The target was SOUL heme-binding protein from Otomorpha.

Target sequence: MLKALGQVLFTGLQVPKYTTAESKGKDYEIRTYEAATWVSVTLKGTQGDAVMKEGFGKLFKYIQGENDKKVKVDMTAPVTCRIEPGAGPASESSFTVSFFIPQEHQADPPTPSSPGAGH

Starting nanobody, numbered sequentially like the target: EVQLQESGGGLVQAGGSLRLSCAASGSAFSLNIMGWYRQAPGKQREVVAVILPGGGGEYVDSVKGRFTISRDNAKNTVYLQMNSLKPEDTAVYYCNVFGGINPPYNEWGKGTLVTVSS

Here is the predicted structure of the unmutated complex.
Amino acid sequence: MLKALGQVLFTGLQVPKYTTAESKGKDYEIRTYEAATWVSVTLKGTQGDAVMKEGFGKLFKYIQGENDKKVKVDMTAPVTCRIEPGAGPASESSFTVSFFIPQEHQADPPTPSSPGAGH
Amino acid sequence: EVQLQESGGGLVQAGGSLRLSCAASGSAFSLNIMGWYRQAPGKQREVVAVILPGGGGEYVDSVKGRFTISRDNAKNTVYLQMNSLKPEDTAVYYCNVFGGINPPYNEWGKGTLVTVSS
Repeated sequence: MLKALGQVLFTGLQVPKYTTAESKGKDYEIRTYEAATWVSVTLKGTQGDAVMKEGFGKLFKYIQGENDKKVKVDMTAPVTCRIEPGAGPASESSFTVSFFIPQEHQADPPTPSSPGAGH
Repeated sequence: EVQLQESGGGLVQAGGSLRLSCAASGSAFSLNIMGWYRQAPGKQREVVAVILPGGGGEYVDSVKGRFTISRDNAKNTVYLQMNSLKPEDTAVYYCNVFGGINPPYNEWGKGTLVTVSS
């Protein structure tokens, strides 16, 4: 059944289910996401913007067919980044960039072909 | 609250160029990933290009080298420069932003039609 409202959720980005654990107005929110499979890539770096672009680029290739099934996967939101700082200011940090695998692929998610990526 | 307005579509001959603009209202623009999507007749909407808050762009293979996404945070505007247009690029082009908390927003523009004649 086609939805008459044309909402983005009908034709656009899926968002994984979550509950709000803590909120401070518009400053921040702590969310607890329901258990699900996410696709991730882990990179080392000292410049966050550059690492984020590289990580997102690898995930973008995954959704465009760089996976074991050679299938396009719908983009979802949000894109998350977990940062594990290195020791000291010159040390590299570990950045894990992830996004939710859309519901239709959760039972048997495609495996990324890119180095350092996985689910 | 965020509202998006696309402009710049039109009729162009193959090989030509168009520049699409997407003006955003609201305070969330500079912190968000934004994107251009397109829907050709009889096809599902597909991602064309996505731009990170820091300005890095990612593109589907079919447009790499021909399309450039950029943003102007001072004007709250995202652009799609489309060069070397092909009839296959004919579609309604939509701009999208996702972000925010309490509540989140997931907004699309109304679209702008691009027609590329051979």

All structures here were predicted, and every binding outcome was computed from their interfaces rather than measured.

## Trial 1: Positions 58 and 59

Two CDR2 edits were made, E to F at position 58 and Y to F at position 59. E58 had formed a salt bridge with target K53 and lain against F56, G57 and F60, while Y59 only grazed target F60. Computed binding went up, and the variant became the incumbent. F58 touched all four target residues, and F59 stayed peripheral. This largely nonpolar helical surface probably rewarded an aromatic ring more than a salt bridge.

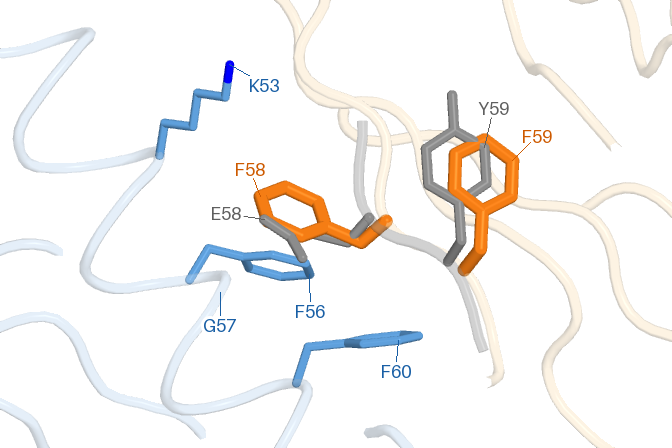
E to F at 58 and Y to F at 59 near target K53, F56, G57 and F60, with old side chains gray, new ones orange and target residues blue. These views use one predicted model apiece and draw its polar contacts as dashes; the text goes by what most predictions agree on, which may be fewer bonds.

## Trial 2: Positions 33 and 50

The edits were I to T at position 33, in CDR1, and V to D at position 50, in CDR2. Both old residues touched target F56, and I33 also reached V79. The variant scored far below the incumbent. It could not be placed reliably on the target, perhaps because a hydroxyl and a carboxylate are costly to bury against hydrophobic side chains.

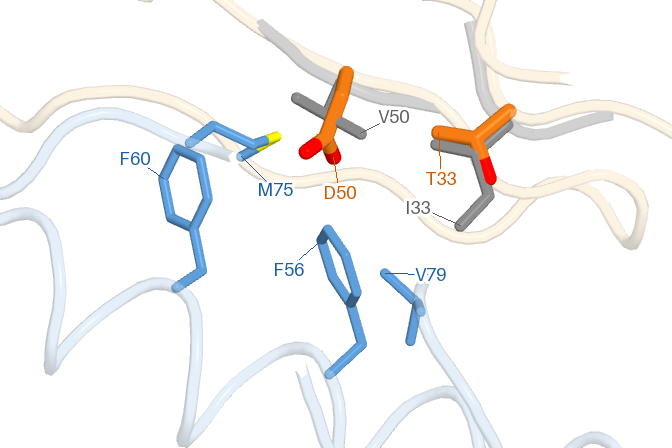
V to D at 50 and I to T at 33, laid onto the earlier pose, with target F56, F60, M75 and V79.

## Trial 3: Positions 58 and 59 again

F to V at position 58 accompanied F to I at position 59. F58 had spanned target K53, F56, G57 and F60, which F59 only brushed. The pair was predicted to impair binding. V58 retained just F56 and F60, suggesting that valine was too short to cover the helix; I59 remained marginal.

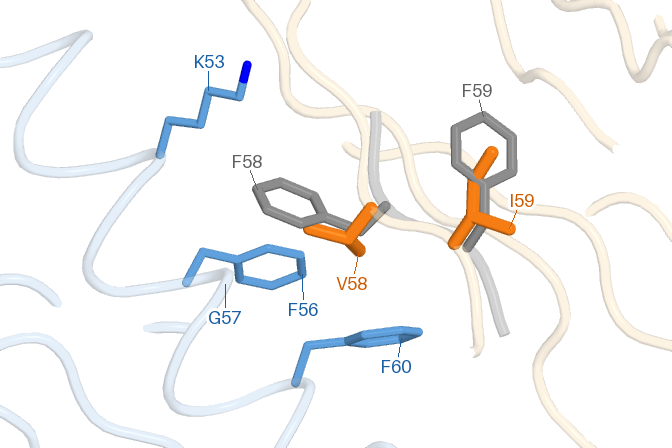
F to V at 58 and F to I at 59, with target K53, F56, G57 and F60.

## Trial 4: Positions 56 and 102

G to P at position 56 came with N to R at position 102, in CDR3. G56 had skimmed target K53, and N102 had hydrogen-bonded to target G25 and K26. The variant underperformed in silico. P56 met K53, while R102 lay against target Y28 and E29 without those hydrogen bonds. Their loss, or proline's constraint on CDR2, may have been responsible.

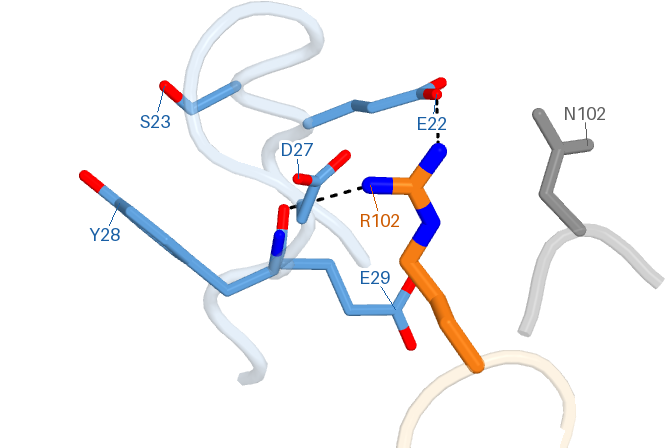
N to R at 102, with the old binder laid onto the new pose, near target D27, Y28 and E29.

## Trial 5: Positions 56 and 98

This trial combined G to S at position 56, at the fringe of target K53, with F to N at position 98, where the CDR3 ring had rested on target V15, A77 and P78. By the model, the variant was more likely to bind, and it became the incumbent. S56 made fuller contact with K53. N98 touched target L13 and A77 and hydrogen-bonded to the backbone of T76 and V79. An amide plausibly suited that loop's available backbone groups, although either edit could have contributed.

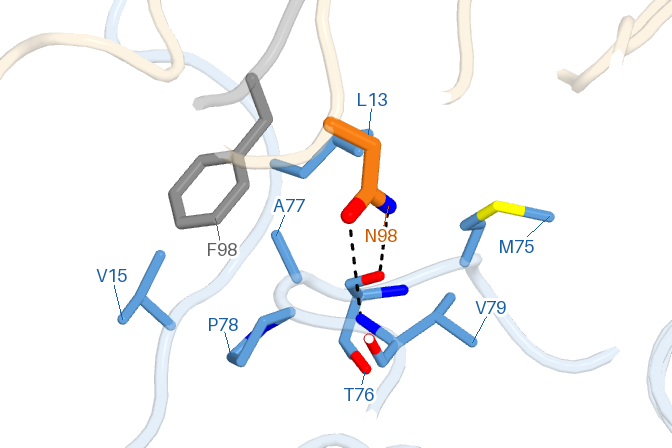
F to N at 98, with target L13, V15 and the M75 to V79 loop.

## Trial 6: Positions 96 and 98

The edits were N to T at position 96, which had scarcely reached target L13, and N to K at position 98, which had bonded to the target backbone at T76 and V79. Computed binding fell sharply. T96 made no lasting contact. K98 kept the T76 bond, lost the V79 bond and reached target M75. A long, charged side chain probably fitted poorly among these nonpolar neighbours.

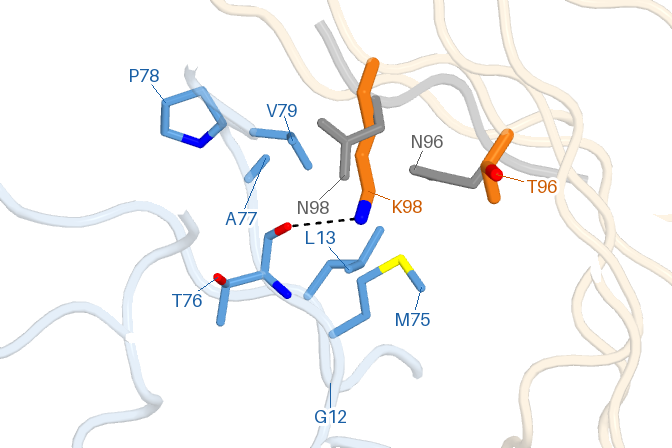
N to K at 98 and N to T at 96, with target L13 and M75 to V79.

## Trial 7: Positions 33 and 101

I to F at position 33 was paired with I to Y at position 101. I33 had touched target F56 and V79, and I101 target K26, Y28 and E29. The variant scored below the incumbent. F33 added target M52 and Y101 moved to D27 and Y28, but binder N98 lost both backbone bonds. The extra bulk may have displaced CDR3.

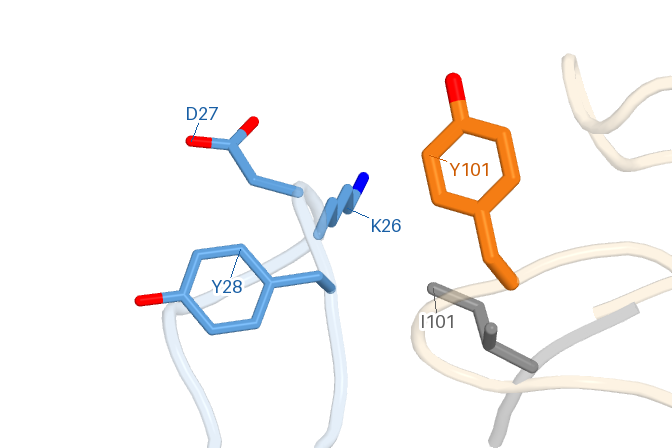
I to Y at 101, with the old binder laid onto the new pose, near target K26, D27 and Y28.

## Trial 8: Positions 33 and 58

I to T at position 33 returned, now with F to L at position 58. Both old residues bordered target F56, with I33 extending to V79 and F58 along the helix. The edits were predicted to impair binding severely. T33 lost steady contact, L58 kept only target F56 and G57, and binder N98 lost its two bonds. Shrinking both side chains likely left the hydrophobic patch underfilled.

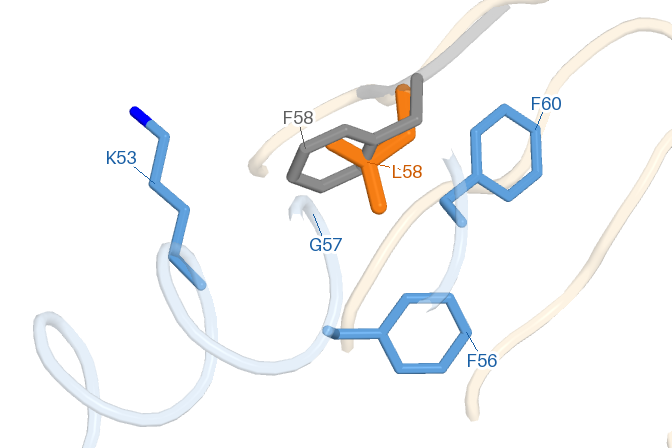
F to L at 58, with target K53, F56, G57 and F60.

## Trial 9: Positions 33 and 59

The edits were I to V at position 33, which had bridged target F56 and V79, and F to W at position 59, at the edge of target F60. Computed binding went down. W59 stayed marginal, V33 no longer held either partner, and binder N98 again lost its bonds. Isoleucine's one extra carbon seemed to matter for reach.

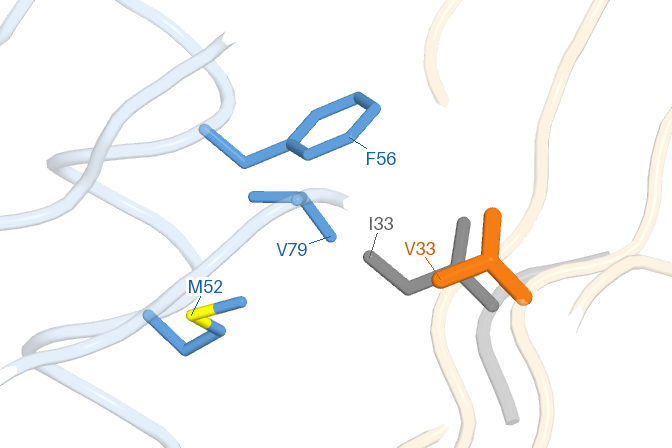
I to V at 33, with target M52, F56 and V79.

## Trial 10: Positions 52 and 106

L to F at position 52 joined N to S at position 106. L52, in CDR2, had touched target M52, K53 and F56; N106, in CDR3, had lain against target L13 and bonded to its backbone. The variant underperformed badly in silico. F52 kept the same partners, but binder I33 lost target F56, and S106 only brushed target T11 and G12. Crowding at the helix and the loss of L13 were both plausible causes.

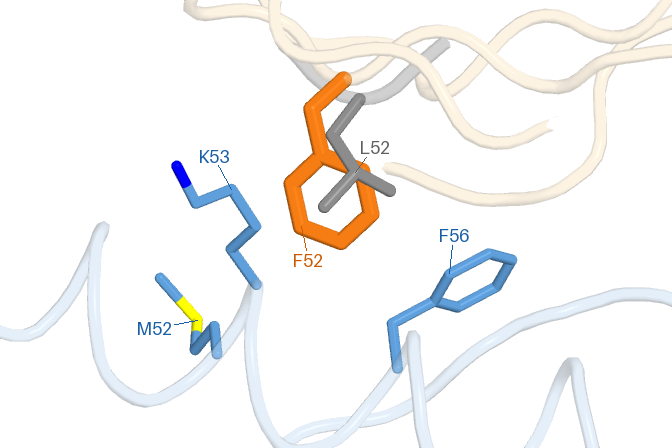
L to F at 52, with target M52, K53 and F56.

## Trial 11: Positions 56 and 103

S to H at position 56 came with P to W at position 103. S56 had touched target K53, whereas P103 had no consistent partner. The model rated the variant less likely to bind. H56 still met K53 and W103 found no partner, but the pose shifted, parting binder I33 from target F56 and binder L52 from K53. The new residues' contacts did not explain the shift.

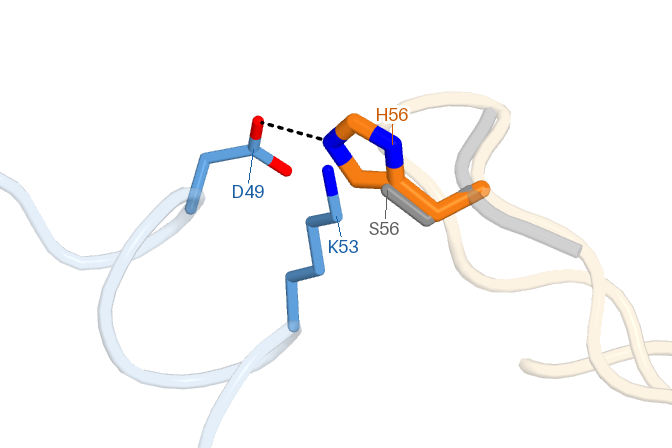
S to H at 56, with target D49 and K53.

## Trial 12: Positions 56 and 98 again

The edits were S to G at position 56, beside target K53, and N to L at position 98, whose amide had bonded to the target's T76 and V79 backbone. The variant scored below the incumbent. G56 lost contact. L98 touched target L13 and M75 and bonded to V79 through its own backbone, but its side chain could form no hydrogen bonds, a likely drawback here.

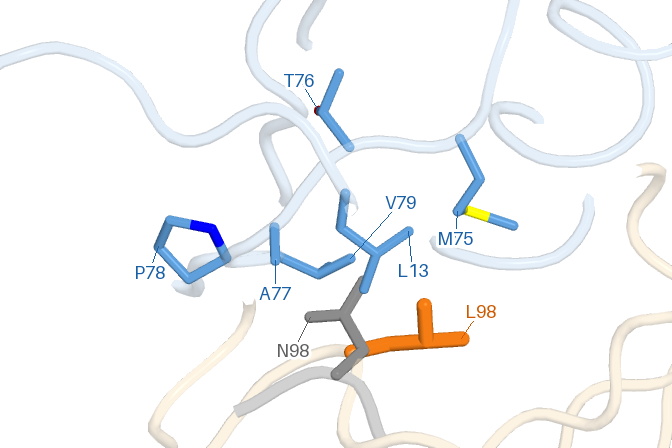
N to L at 98, with target L13 and M75 to V79.

## Trial 13: Positions 58 and 106

F to Y at position 58, on the target helix, accompanied N to H at position 106, which had held target L13. Computed binding declined. Y58 kept target F56, G57 and F60 and hydrogen-bonded to the K53 backbone. H106 touched target V15 and A77 but left L13, a loss the new bond may not have offset.

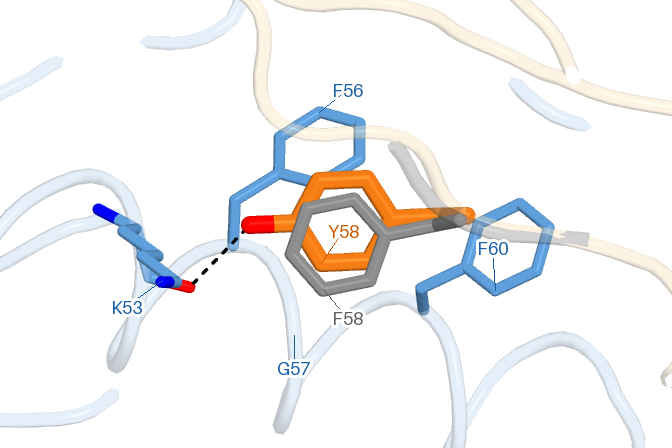
F to Y at 58, with target K53, F56, G57 and F60.

## Trial 14: Positions 98 and 107

N to D at position 98 came with E to D at position 107. N98 had bonded to target T76 and V79, while E107 grazed target F10 and T11. The variant scored about level with the incumbent, which was retained. D98 touched target A77 and P78 and kept the V79 bond; D107 met F10. A short polar side chain apparently sufficed at 98, even when charged.

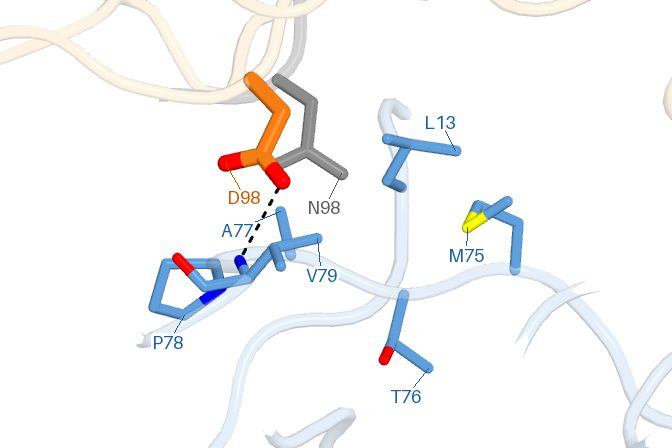
N to D at 98, with target L13 and M75 to V79.

## Trial 15: Positions 58 and 106 again

The edits were F to E at position 58, removing the ring from the target helix, and N to A at position 106, removing the amide from target L13. They were predicted to impair binding. E58 touched target F56, G57 and F60 without regaining its K53 salt bridge, and A106 merely skimmed target G12. Both sites probably lost useful coverage.

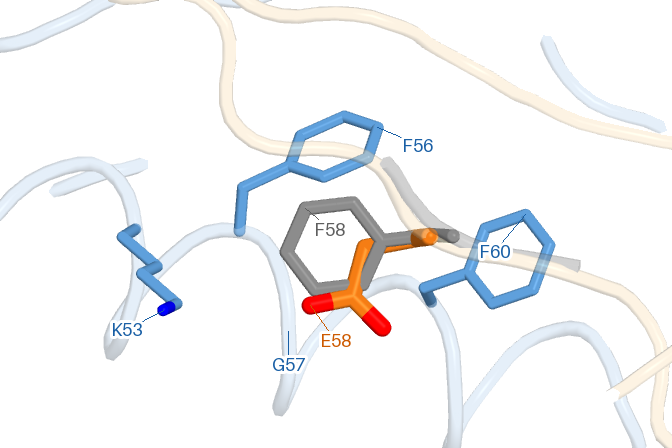
F to E at 58, with target K53, F56, G57 and F60.

## Trial 16: Positions 59 and 106

F to I at position 59, on the margin of target F60, was combined with N to P at position 106, which had touched and hydrogen-bonded to target L13. The variant outperformed the incumbent in silico and replaced it. I59 remained peripheral. P106 gave up the bond but nestled against target L13, V15 and A77. Its compact ring likely suited this nonpolar patch, where covering L13 seemed more important than bonding to it.

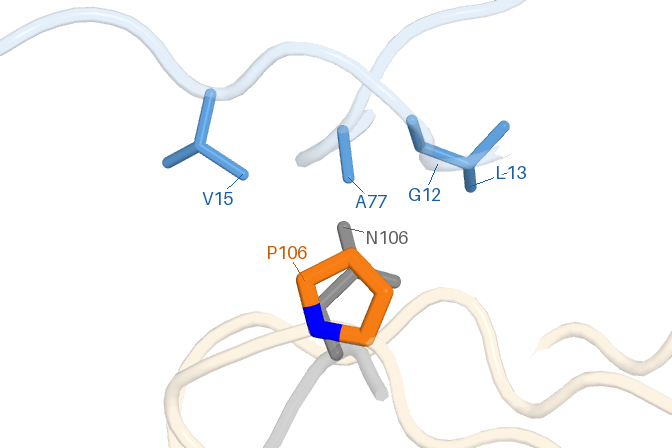
N to P at 106, with target G12, L13, V15 and A77.

## Trial 17: Positions 32 and 59

The edits were N to L at position 32, a CDR1 residue without a steady partner, and I to F at position 59, which only brushed target F60. Computed binding was essentially unchanged, and the incumbent stayed. L32 found no partner and F59 remained marginal, suggesting that neither position contributed much.

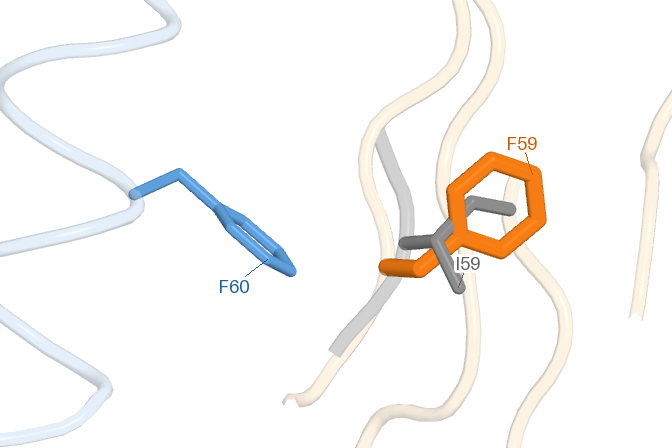
I to F at 59, with target F60.

## What the predictions favor

The best design came from trial 16. It carried S56, F58, I59, N98 and P106, had a confidently predicted interface and scored far above the starting nanobody.

Final sequence: EVQLQESGGGLVQAGGSLRLSCAASGSAFSLNIMGWYRQAPGKQREVVAVILPGGSGFIVDSVKGRFTISRDNAKNTVYLQMNSLKPEDTAVYYCNVNGGINPPYPEWGKGTLVTVSS

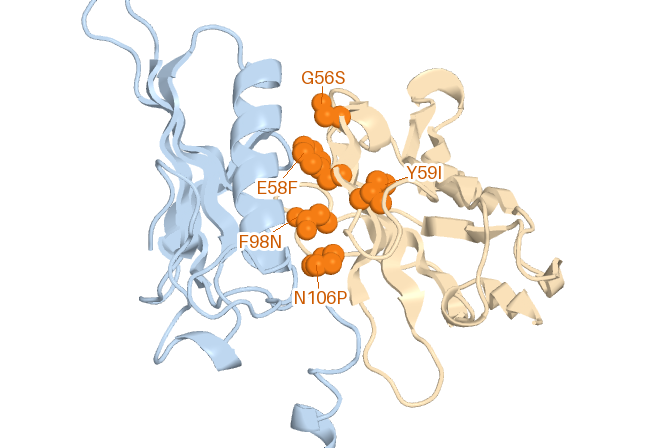
The final complex, with the target pale blue, the binder pale orange and side chains that differ from the start as orange spheres.

Edits always came in pairs, so preferences at single positions were inferences. The predictions favored close hydrophobic coverage of the target helix around F56 and F60, supplied by binder F58, V50, L52 and I33, the last also reaching target V79. Beside target K53, they favored a small serine at binder position 56.

At the target loops, they favored a short polar residue, N or D, at binder position 98 to bond with the backbone around T76 to V79. Proline at 106 covered target L13, V15 and A77, with framework Y37 and W108 also meeting L13.

The changes to avoid, by these predictions, were polar, shorter or bulkier replacements for I33, charge at 50, extra bulk at 52, smaller side chains at 58, long ones at 98, and residues at 106 that lost touch with target L13.